Mutating a nanobody against an HTH domain-containing protein from Micrococcales

The starting design is a 124-residue nanobody (VHH) with no settled position on its target, a helix-turn-helix (HTH) domain-containing protein from Micrococcales. The target sequence may cover just one domain of that protein. All structures and effects on binding described here are computed rather than measured.

Target sequence: MPKGLIEETLTAISGVVRDADSAVSATEVATTLELSRVTVRRYLEHLVKTKQAVKQPRYGTPGRPEYEYRWV

Starting design: QVQLQESGGGLEQAGDSLRLSCAASGLPVISYASGWFRQAPGKEREFVAYIIGITGSTYYTNSVKGRFTISRDNAKNTVYLQMNSLKPEDTAVYYCARAILARGLLREEGYNYWGQGTQVTVSS

Predicted starting complex, target first:
């Protein structure tokens, strides 16, 4: 179990990323799970660090660019 | 493989209570929003309630507020609908569903997995 992360929350966030049909943003995951975006980003970055997900810039939407995450 | 199965439907009298269960195999309910819908004869399937697996946050259609309670048990991968003070207009086939992303949880199109339904009939 990674430091500062909760197993249930990691399971929930991993499930959203794994089961989504396309790459997801931290905002979409946070909205779905009703968690803060800051919390969700911490877990998503952990998944990237452990090579369970990849992140890439998301383009083509209005406003500030954000990352999207896809399960490997 | 994800499979959803409703149980607990039946014939009740107005004013009675009934508890529906939705058991699932496969992905844990904690990762999903879970919903109940119902379809009365000749009508479209309509939203009843949803619950967010990790937080337990709930939302209900107006006609069932105060009478129905949605809940879940993440360890048993099961979602429940407690229906109190039943009315004849609650007569319908009740379906449970799960959504991967929260994109329109009040609409059936927002849900990815569906059970087969269980009949609830309320006579006056």
């Amino acid at each position: 179990m990674p430091k500062g992360l909760i197993e249930e929350t990691l399971t929930a966030i991993s499930g959203v990323v794994r089961d989504a049909d396309s790459a997801v943003s931290a905002t979409e995951v946070a909205t779905t799970l009703e968690l803060s975006r800051v919390t969700v980003r911490r877990y998503l970055e952990h998944l990237v660090k452990t090579k369970q997900a990849v992140k890439q810039p998301r383009y083509g939407t209005p406003g500030r660019p954000e990352y999207e995450y896809r399960w490997v | 493989q994800v499979q959803l199965q409703e149980s607990g439907g039946g014939l009740e009298q107005a004013g009675d209570s009934l508890r529906l269960s939705c058991a699932a195999s496969g992905l844990p309910v904690i990762s999903y929003a879970s919903g109940w819908f119902r379809q009365a004869p000749g009508k479209e399937r309509e939203f009843v309630a949803y619950i967010i697996g990790i937080t337990g946050s709930t939302y209900y259609t107006n006609s069932v507020k105060g009478r129905f309670t949605i809940s879940r048990d993440n360890a048993k991968n099961t979602v429940y609908l407690q229906m109190n003070s039943l009315k004849p207009e609650d007569t319908a086939v009740y379906y449970c569903a799960r959504a991967i992303l929260a994109r329109g949880l009040l609409r059936e199109e927002g849900y990815n997995y569906w059970g087969q339904g269980t009949q609830v009939t309320v006579s006056s």

Residues are numbered sequentially along each chain, without an antibody numbering scheme. Each round mutates the working design, meaning the best one so far, and is compared with it. Mutations are always in the nanobody.

Round 1 makes A102G in CDR3, and the modelled interaction gets weaker. Glycine removes a methyl group and loosens the backbone, but neither version docks convincingly, so no particular contact can be blamed. Ala102 stays.

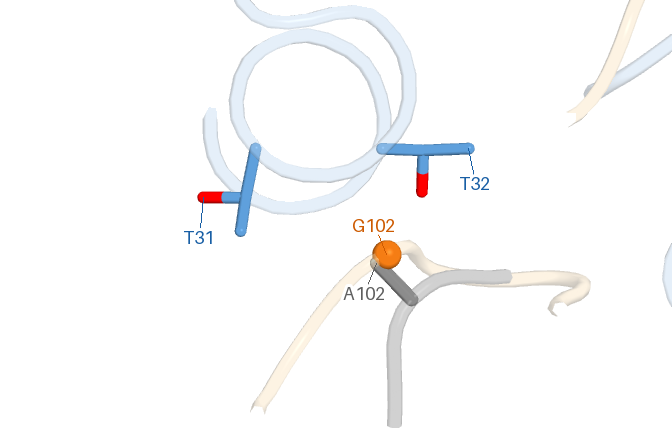
The A102G site with target Thr31 and Thr32, showing the old side chain in gray, the new one in orange and target residues in blue, as in the other close-ups. Dashes in these pictures mark polar contacts in a single prediction; the text counts only contacts that most of the models share.

Round 2 brings A33V in CDR1, which is expected to enhance affinity greatly. The nanobody now takes up a defined position, yet Val33 itself only grazes Thr32 on a target helix. So small a contact hardly explains the gain. The branched side chain may instead brace the binding loops in a useful shape. The variant becomes the working design.

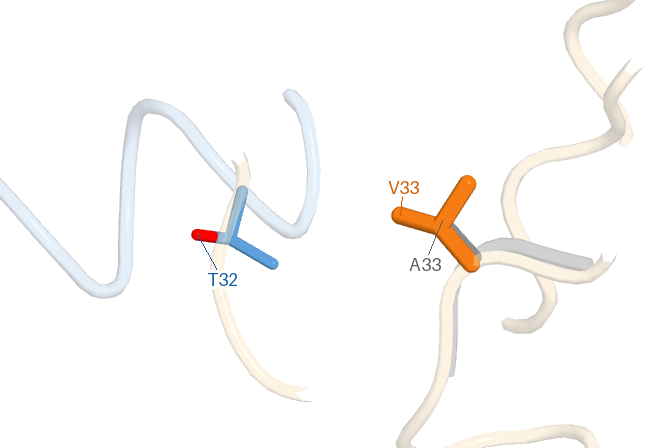
A33V in close-up with target Thr32.

In round 3, A102T is expected to hurt binding. Ala102 rests against target Thr32 and hydrogen bonds to it through its own backbone, whereas threonine keeps only a faint contact. Nearby, nanobody Leu101 picks up packing on target Val16, Glu28 and Val29, but nanobody Ile100 leaves target Ala20 and nanobody Thr55 leaves target Glu34. The larger, branched residue probably cannot sit as close to the helix and shifts the loop. Alanine is retained.

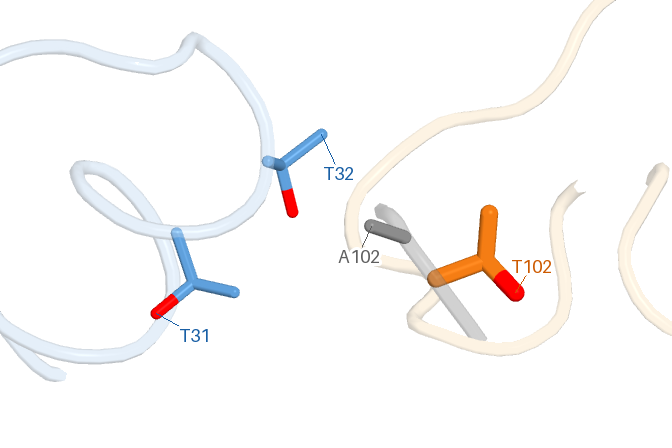
The A102T mutation beside target Thr31 and Thr32.

Round 4 tests S57G in CDR2, and predicted affinity falls. Ser57 hydrogen bonds to Glu34, which lies in a target loop. Glycine has no hydroxyl to offer the carboxylate and scarcely reaches it, so the lost bond is the likely cost. The working design is unchanged.

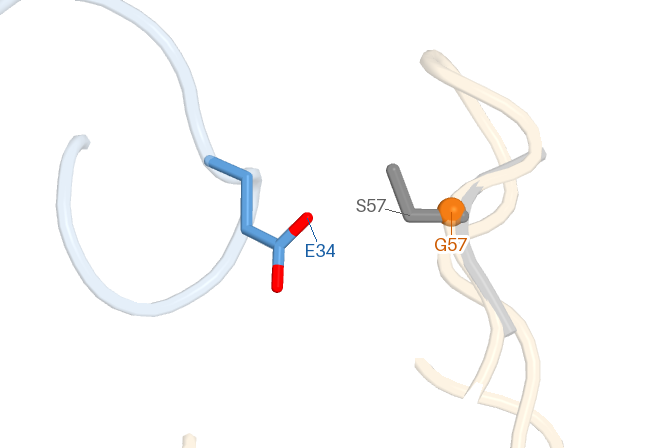
S57G and target Glu34.

With I30Y in CDR1, round 5 makes the modelled interaction much weaker. Ile30 lies against target Glu8 and Ala12, about one turn apart on a helix. With tyrosine there, the nanobody no longer has a reliable placement. A long aromatic ring with a polar tip seems poorly suited to a spot that a compact aliphatic side chain fits. Ile30 is kept.

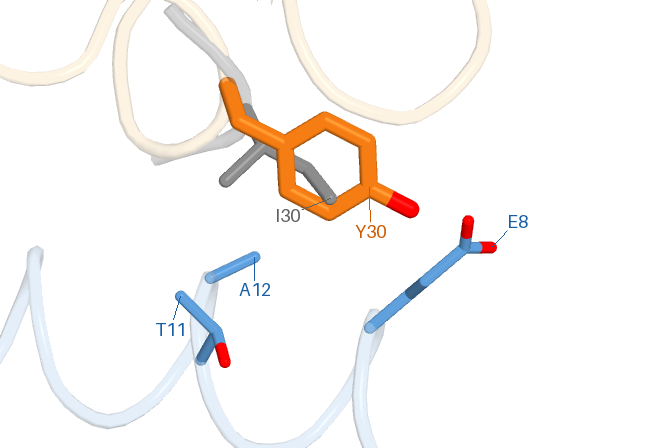
Position 30 in I30Y, with target Glu8, Thr11 and Ala12.

Round 6 introduces P28A in CDR1 and leaves predicted affinity about the same. Neither proline nor alanine makes lasting contact with the target, and the loop apparently does not depend on the rigidity of the proline ring. The mutation is not carried forward.

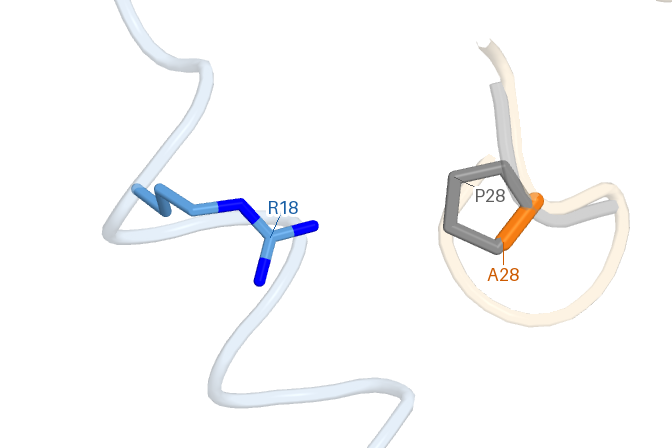
P28A shown with target Arg18.

The round 7 mutation, I52Q in CDR2, is expected to reduce affinity. Ile52 packs against target Leu33 and Glu34. Glutamine keeps that packing and adds a hydrogen bond to the backbone of target Thr32. Elsewhere, nanobody Thr55 hydrogen bonds to target Glu34, nanobody Arg103 forms a salt bridge with target Glu28, and nanobody Ile54 trades target Glu8 for Thr9. These changes look mostly favorable and do not explain the result, a reminder that extra polar contacts need not improve a design. Ile52 remains for the next round.

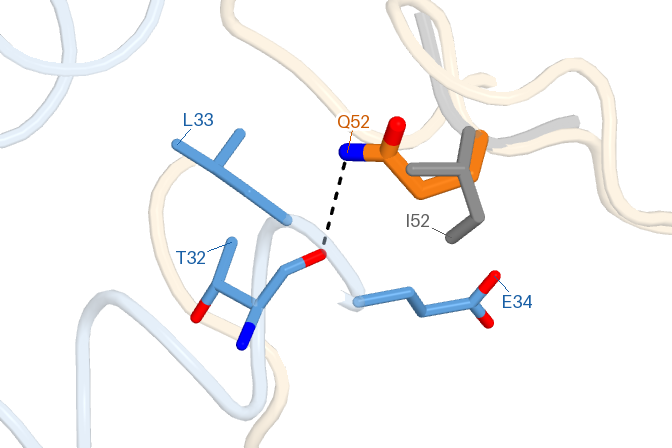
I52Q alongside target Thr32, Leu33 and Glu34.

Round 8 combines L101E and R103K in CDR3, and the pair is expected to hurt binding badly. In the working design, Leu101 packs against target Val24, while Arg103 just brushes target Asp21 and Ser22. The double mutant has no dependable pose. Putting a carboxylate against a nonpolar valine is a plausible cause, but this round cannot separate the two mutations. Both are dropped.

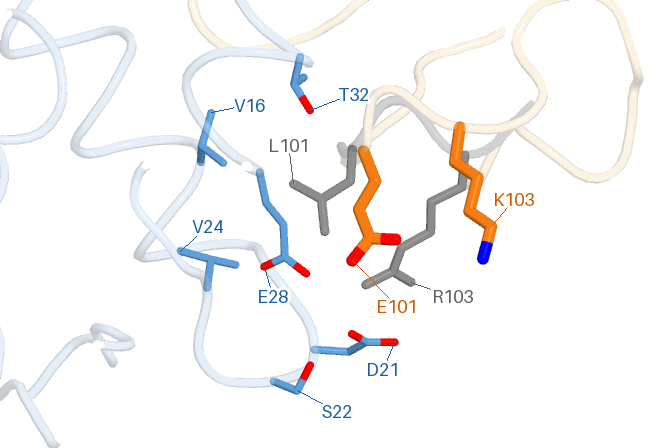
The L101E and R103K variant laid onto the earlier design's pose, with target Val16, Asp21, Ser22, Val24, Glu28 and Thr32.

Round 9 pairs P28A with Y32F, both in CDR1, and the modelled interaction is essentially unchanged. Position 28 again has no stable partner. Nanobody Tyr32 hydrogen bonds to target Asp19, and phenylalanine, lacking the hydroxyl, packs against target Gly15 and Asp19 instead. Nanobody Ala102 gains contact with target Thr31, while nanobody Thr55 loses its packing on target Glu34. Since P28A alone is neutral, the tyrosine's hydrogen bond appears dispensable, or at least replaceable by packing. Neither mutation is adopted.

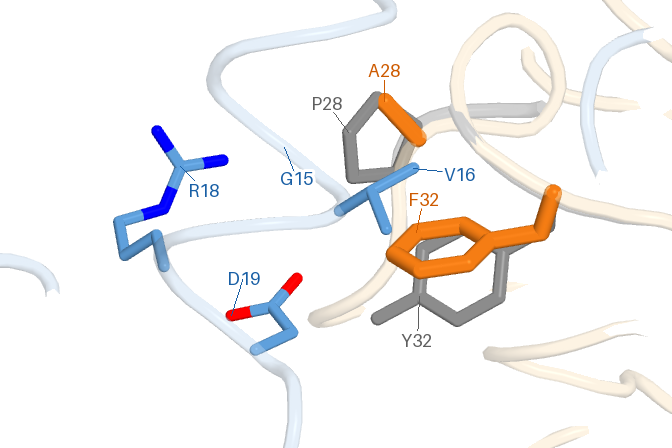
Y32F and P28A with target Gly15, Val16, Arg18 and Asp19.

In round 10, S57L weakens the modelled interaction. Leucine reaches target Glu34 but can only lean on it, where serine makes a hydrogen bond. Taken with the glycine result, this suggests that the hydroxyl matters more than filling the space. Ser57 stays in place.

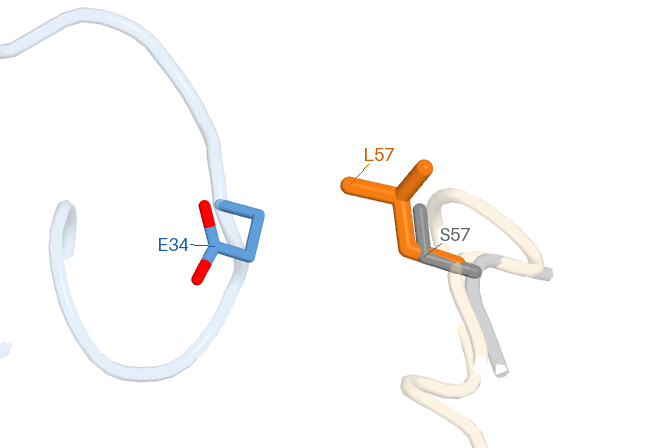
A close view of S57L with target Glu34.

Round 11 makes I52R and I54L together in CDR2, and they are expected to enhance affinity. Arg52 gives up the isoleucine's contact with target Leu33, still packs against Glu34, and hydrogen bonds to the backbone of Thr31 and Thr32. Those target residues lie near the end of a helix, where exposed carbonyl oxygens suit a positively charged donor. Leu54 keeps the isoleucine's contacts with target Glu8, Ala12 and Leu33 and extends to Leu35, covering more nonpolar surface.

Around them, nanobody Thr55 gains a hydrogen bond to target Glu34, nanobody Ala102 packs on target Thr31, and nanobody Arg103 makes a salt bridge with target Glu28. The Thr55 and Arg103 bonds also appear with I52Q, so they do not guarantee a gain. Neither mutation can be credited alone, and both enter the working design.

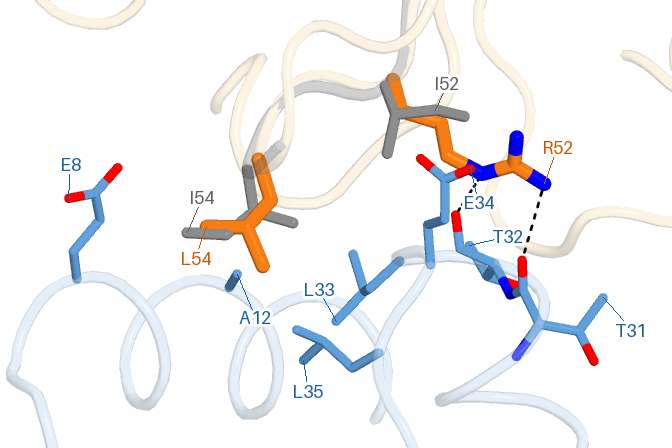
I52R and I54L among target Glu8, Ala12, Thr31, Thr32, Leu33, Glu34 and Leu35.

Predicted affinity drops with L101V in round 12. Leucine packs against target Val24, whereas the shorter valine only skims target Val16, Ala20, Val24, Glu28 and Thr32. Nanobody Ile30 also loses contact with target Ala12. Valine is still hydrophobic but seems to lack the reach to fill this space between the target's helices. Leu101 is retained.

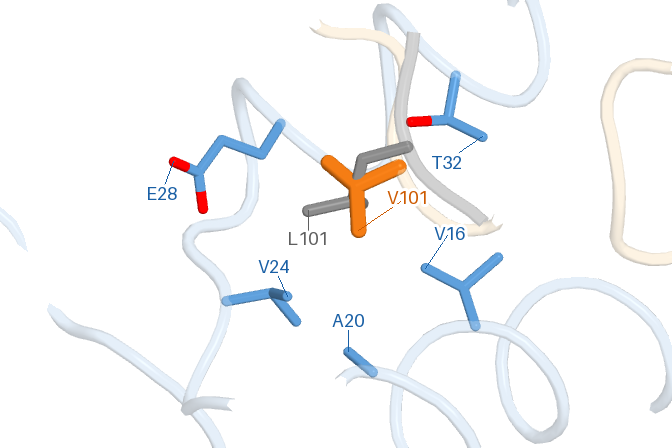
L101V with target Val16, Ala20, Val24, Glu28 and Thr32.

Round 13 tries I30N, and the modelled interaction gets far weaker. The isoleucine's packing on target Glu8 and Ala12 gives way to an uncertain placement of the whole nanobody. Asparagine is near isoleucine in size but polar, while tyrosine is much larger, so the position probably needs both modest size and a nonpolar surface. The mutation is discarded.

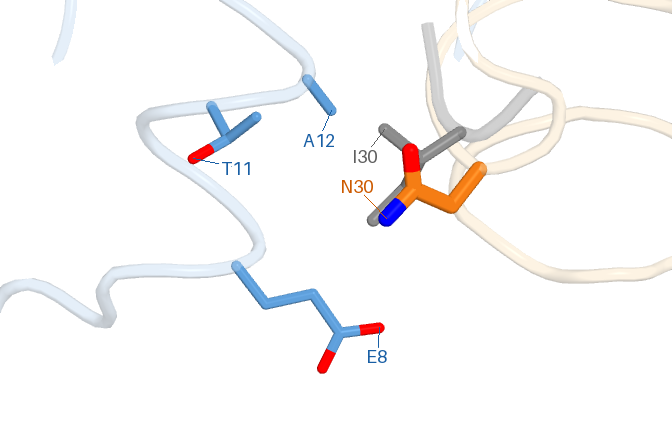
The I30N variant laid onto the earlier design's pose, near target Glu8, Thr11 and Ala12.

In round 14, L101N is expected to reduce affinity sharply. Leucine's contact with target Val24 is lost along with any well-defined docking. Asparagine has a similar branched shape, but its amide is costly to strip of water against a nonpolar patch, which may be why it does so poorly. The working design keeps leucine.

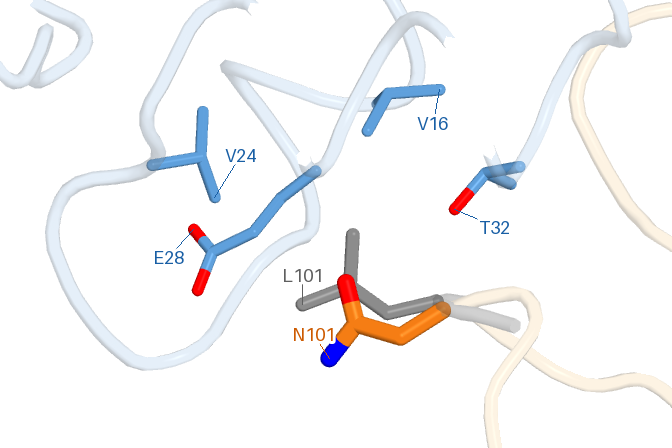
L101N superimposed on the earlier design's pose, with target Val16, Val24, Glu28 and Thr32.

Round 15 makes R52K, which is expected to hurt binding. Lysine preserves the positive charge, the packing on target Glu34 and the hydrogen bond to the backbone of Thr31, but it misses the backbone of Thr32. Arginine's broad guanidinium group can span neighboring carbonyls more readily than a single amino group, so geometry seems to count beyond charge. Arg52 stays.

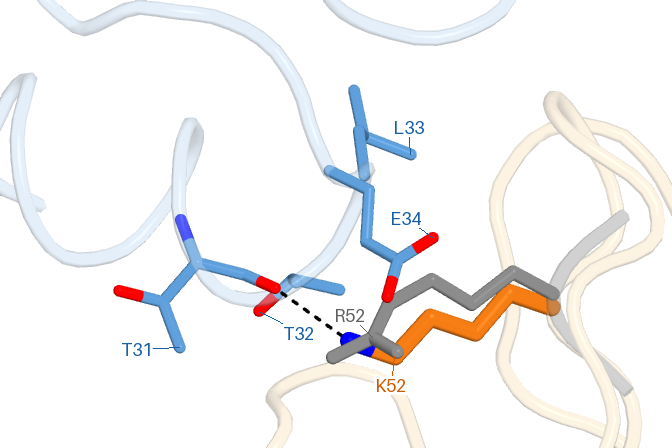
R52K next to target Thr31, Thr32, Leu33 and Glu34.

Round 16 brings S57Y and a much weaker modelled interaction. Tyrosine packs against target Glu34 without making serine's hydrogen bond, presumably because its hydroxyl sits too far out. Nanobody Arg52 gains a salt bridge with Glu34, but nanobody Leu54 loses contact with target Glu8. All three replacements for Ser57 forfeit the same bond, and the ring's bulk may add to the cost by displacing CDR2. Serine is kept.

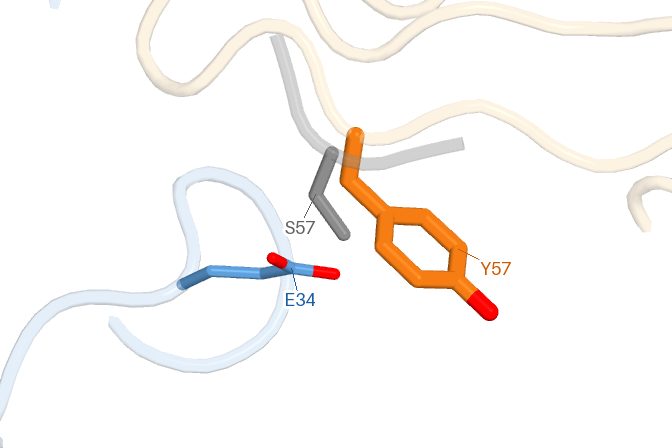
The S57Y mutation and target Glu34.

Round 17 tests L101E on its own, and predicted affinity falls steeply. With glutamate in place of the leucine that rests on target Val24, the nanobody again fails to settle. The carboxylate would face nonpolar surface and lie near the like charge of target Glu28. This mutation could therefore account for the round 8 loss, though the effect of R103K alone is unknown. Leu101 remains.

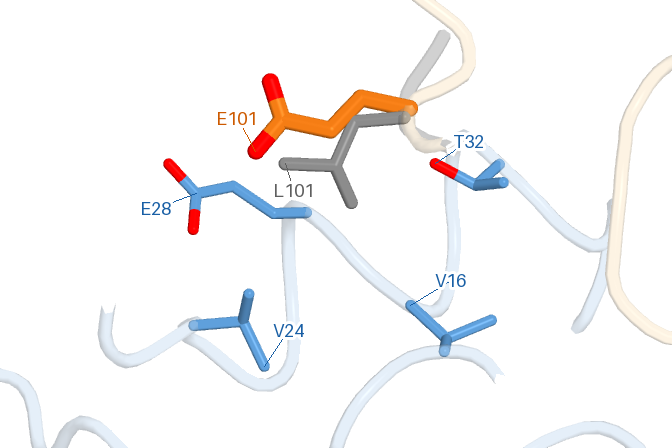
L101E overlaid on the earlier design's pose, with target Val16, Val24, Glu28 and Thr32.

In round 18, Y32V in CDR1 makes the modelled interaction stronger. Tyr32 both hydrogen bonds to and packs against target Asp19, while valine has no persistent target contact. Nanobody Leu27 now packs on Asp19 instead. The phenylalanine variant already suggests that the hydrogen bond is expendable, and removing the ring may let CDR1 settle more comfortably, although the contacts alone do not establish this. Val32 joins the working design.

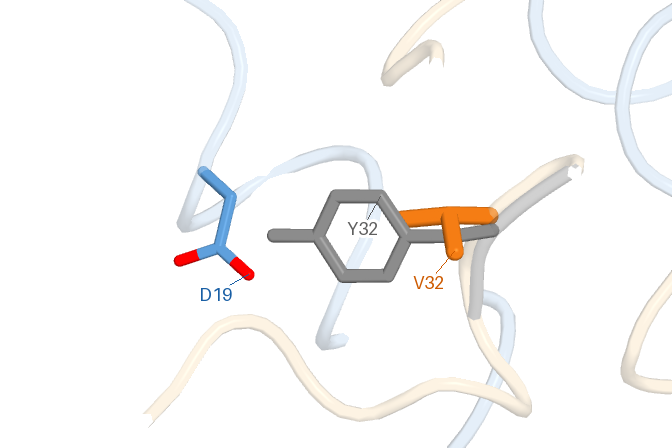
Y32V shown with target Asp19.

Round 19 introduces L54F, which is expected to reduce affinity. In the current pose, Leu54 packs against target Glu8, Thr9, Ala12, Leu33 and Leu35. Phenylalanine touches the same residues, and nanobody Arg52 gains a salt bridge with target Glu34, so the contacts offer no clear explanation. The rigid ring may simply fit less well than leucine. The mutation is not kept.

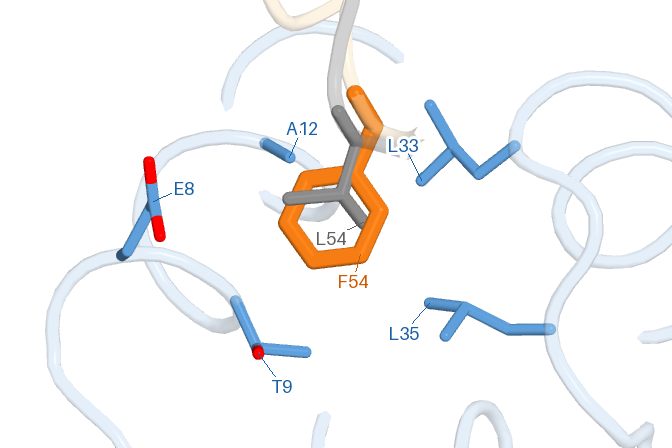
L54F among target Glu8, Thr9, Ala12, Leu33 and Leu35.

The best design overall is the working design from round 18, carrying Y32V, A33V, I52R and I54L. It has a confidently modelled interface and is predicted to bind far better than the starting design.

Final design: QVQLQESGGGLEQAGDSLRLSCAASGLPVISVVSGWFRQAPGKEREFVAYIRGLTGSTYYTNSVKGRFTISRDNAKNTVYLQMNSLKPEDTAVYYCARAILARGLLREEGYNYWGQGTQVTVSS

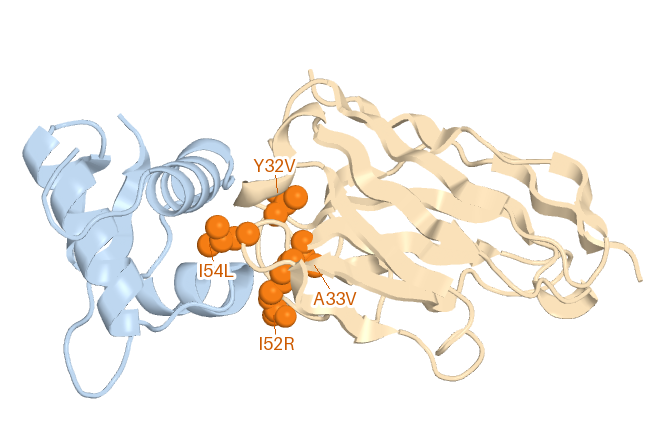
The whole final complex, with the target in pale blue, the nanobody in pale orange and the side chains that differ from the start as orange spheres.

Against this target, the predictions favor well-fitted aliphatic side chains on its two contacted helices and their adjoining loops. Nanobody Ile30 belongs against target Glu8 and Ala12, Leu54 against the patch around Ala12, Leu33 and Leu35, and Leu101 against Val24. Nanobody Ala102 is small enough to lie close to target Thr31 and Thr32 and bond to Thr32 through its backbone. Valine is favored at nanobody positions 32 and 33, probably for shaping the loops rather than for direct contact.

Among polar contacts, the predictions favor arginine at nanobody position 52, reaching the backbone of target Thr31 and Thr32, and serine at 57, hydrogen bonding to target Glu34. The final model also has nanobody Thr55 bonded to target Glu34, Arg103 paired with Glu28, Ser31 bonded to the backbone of Ala12, Leu27 on Asp19, and Ile100 on Asp19 and Ala20, though none of these is tested in isolation.

The predictions argue against polar or acidic residues at nanobody position 101, asparagine at 30, and aromatic rings at 30, 54 and 57. They also disfavor shortening Leu101, replacing Arg52 with lysine or glutamine, and changing Ala102 to glycine or threonine. An added hydrogen bond or salt bridge is not enough by itself, since several variants gain one and are still predicted to bind more weakly.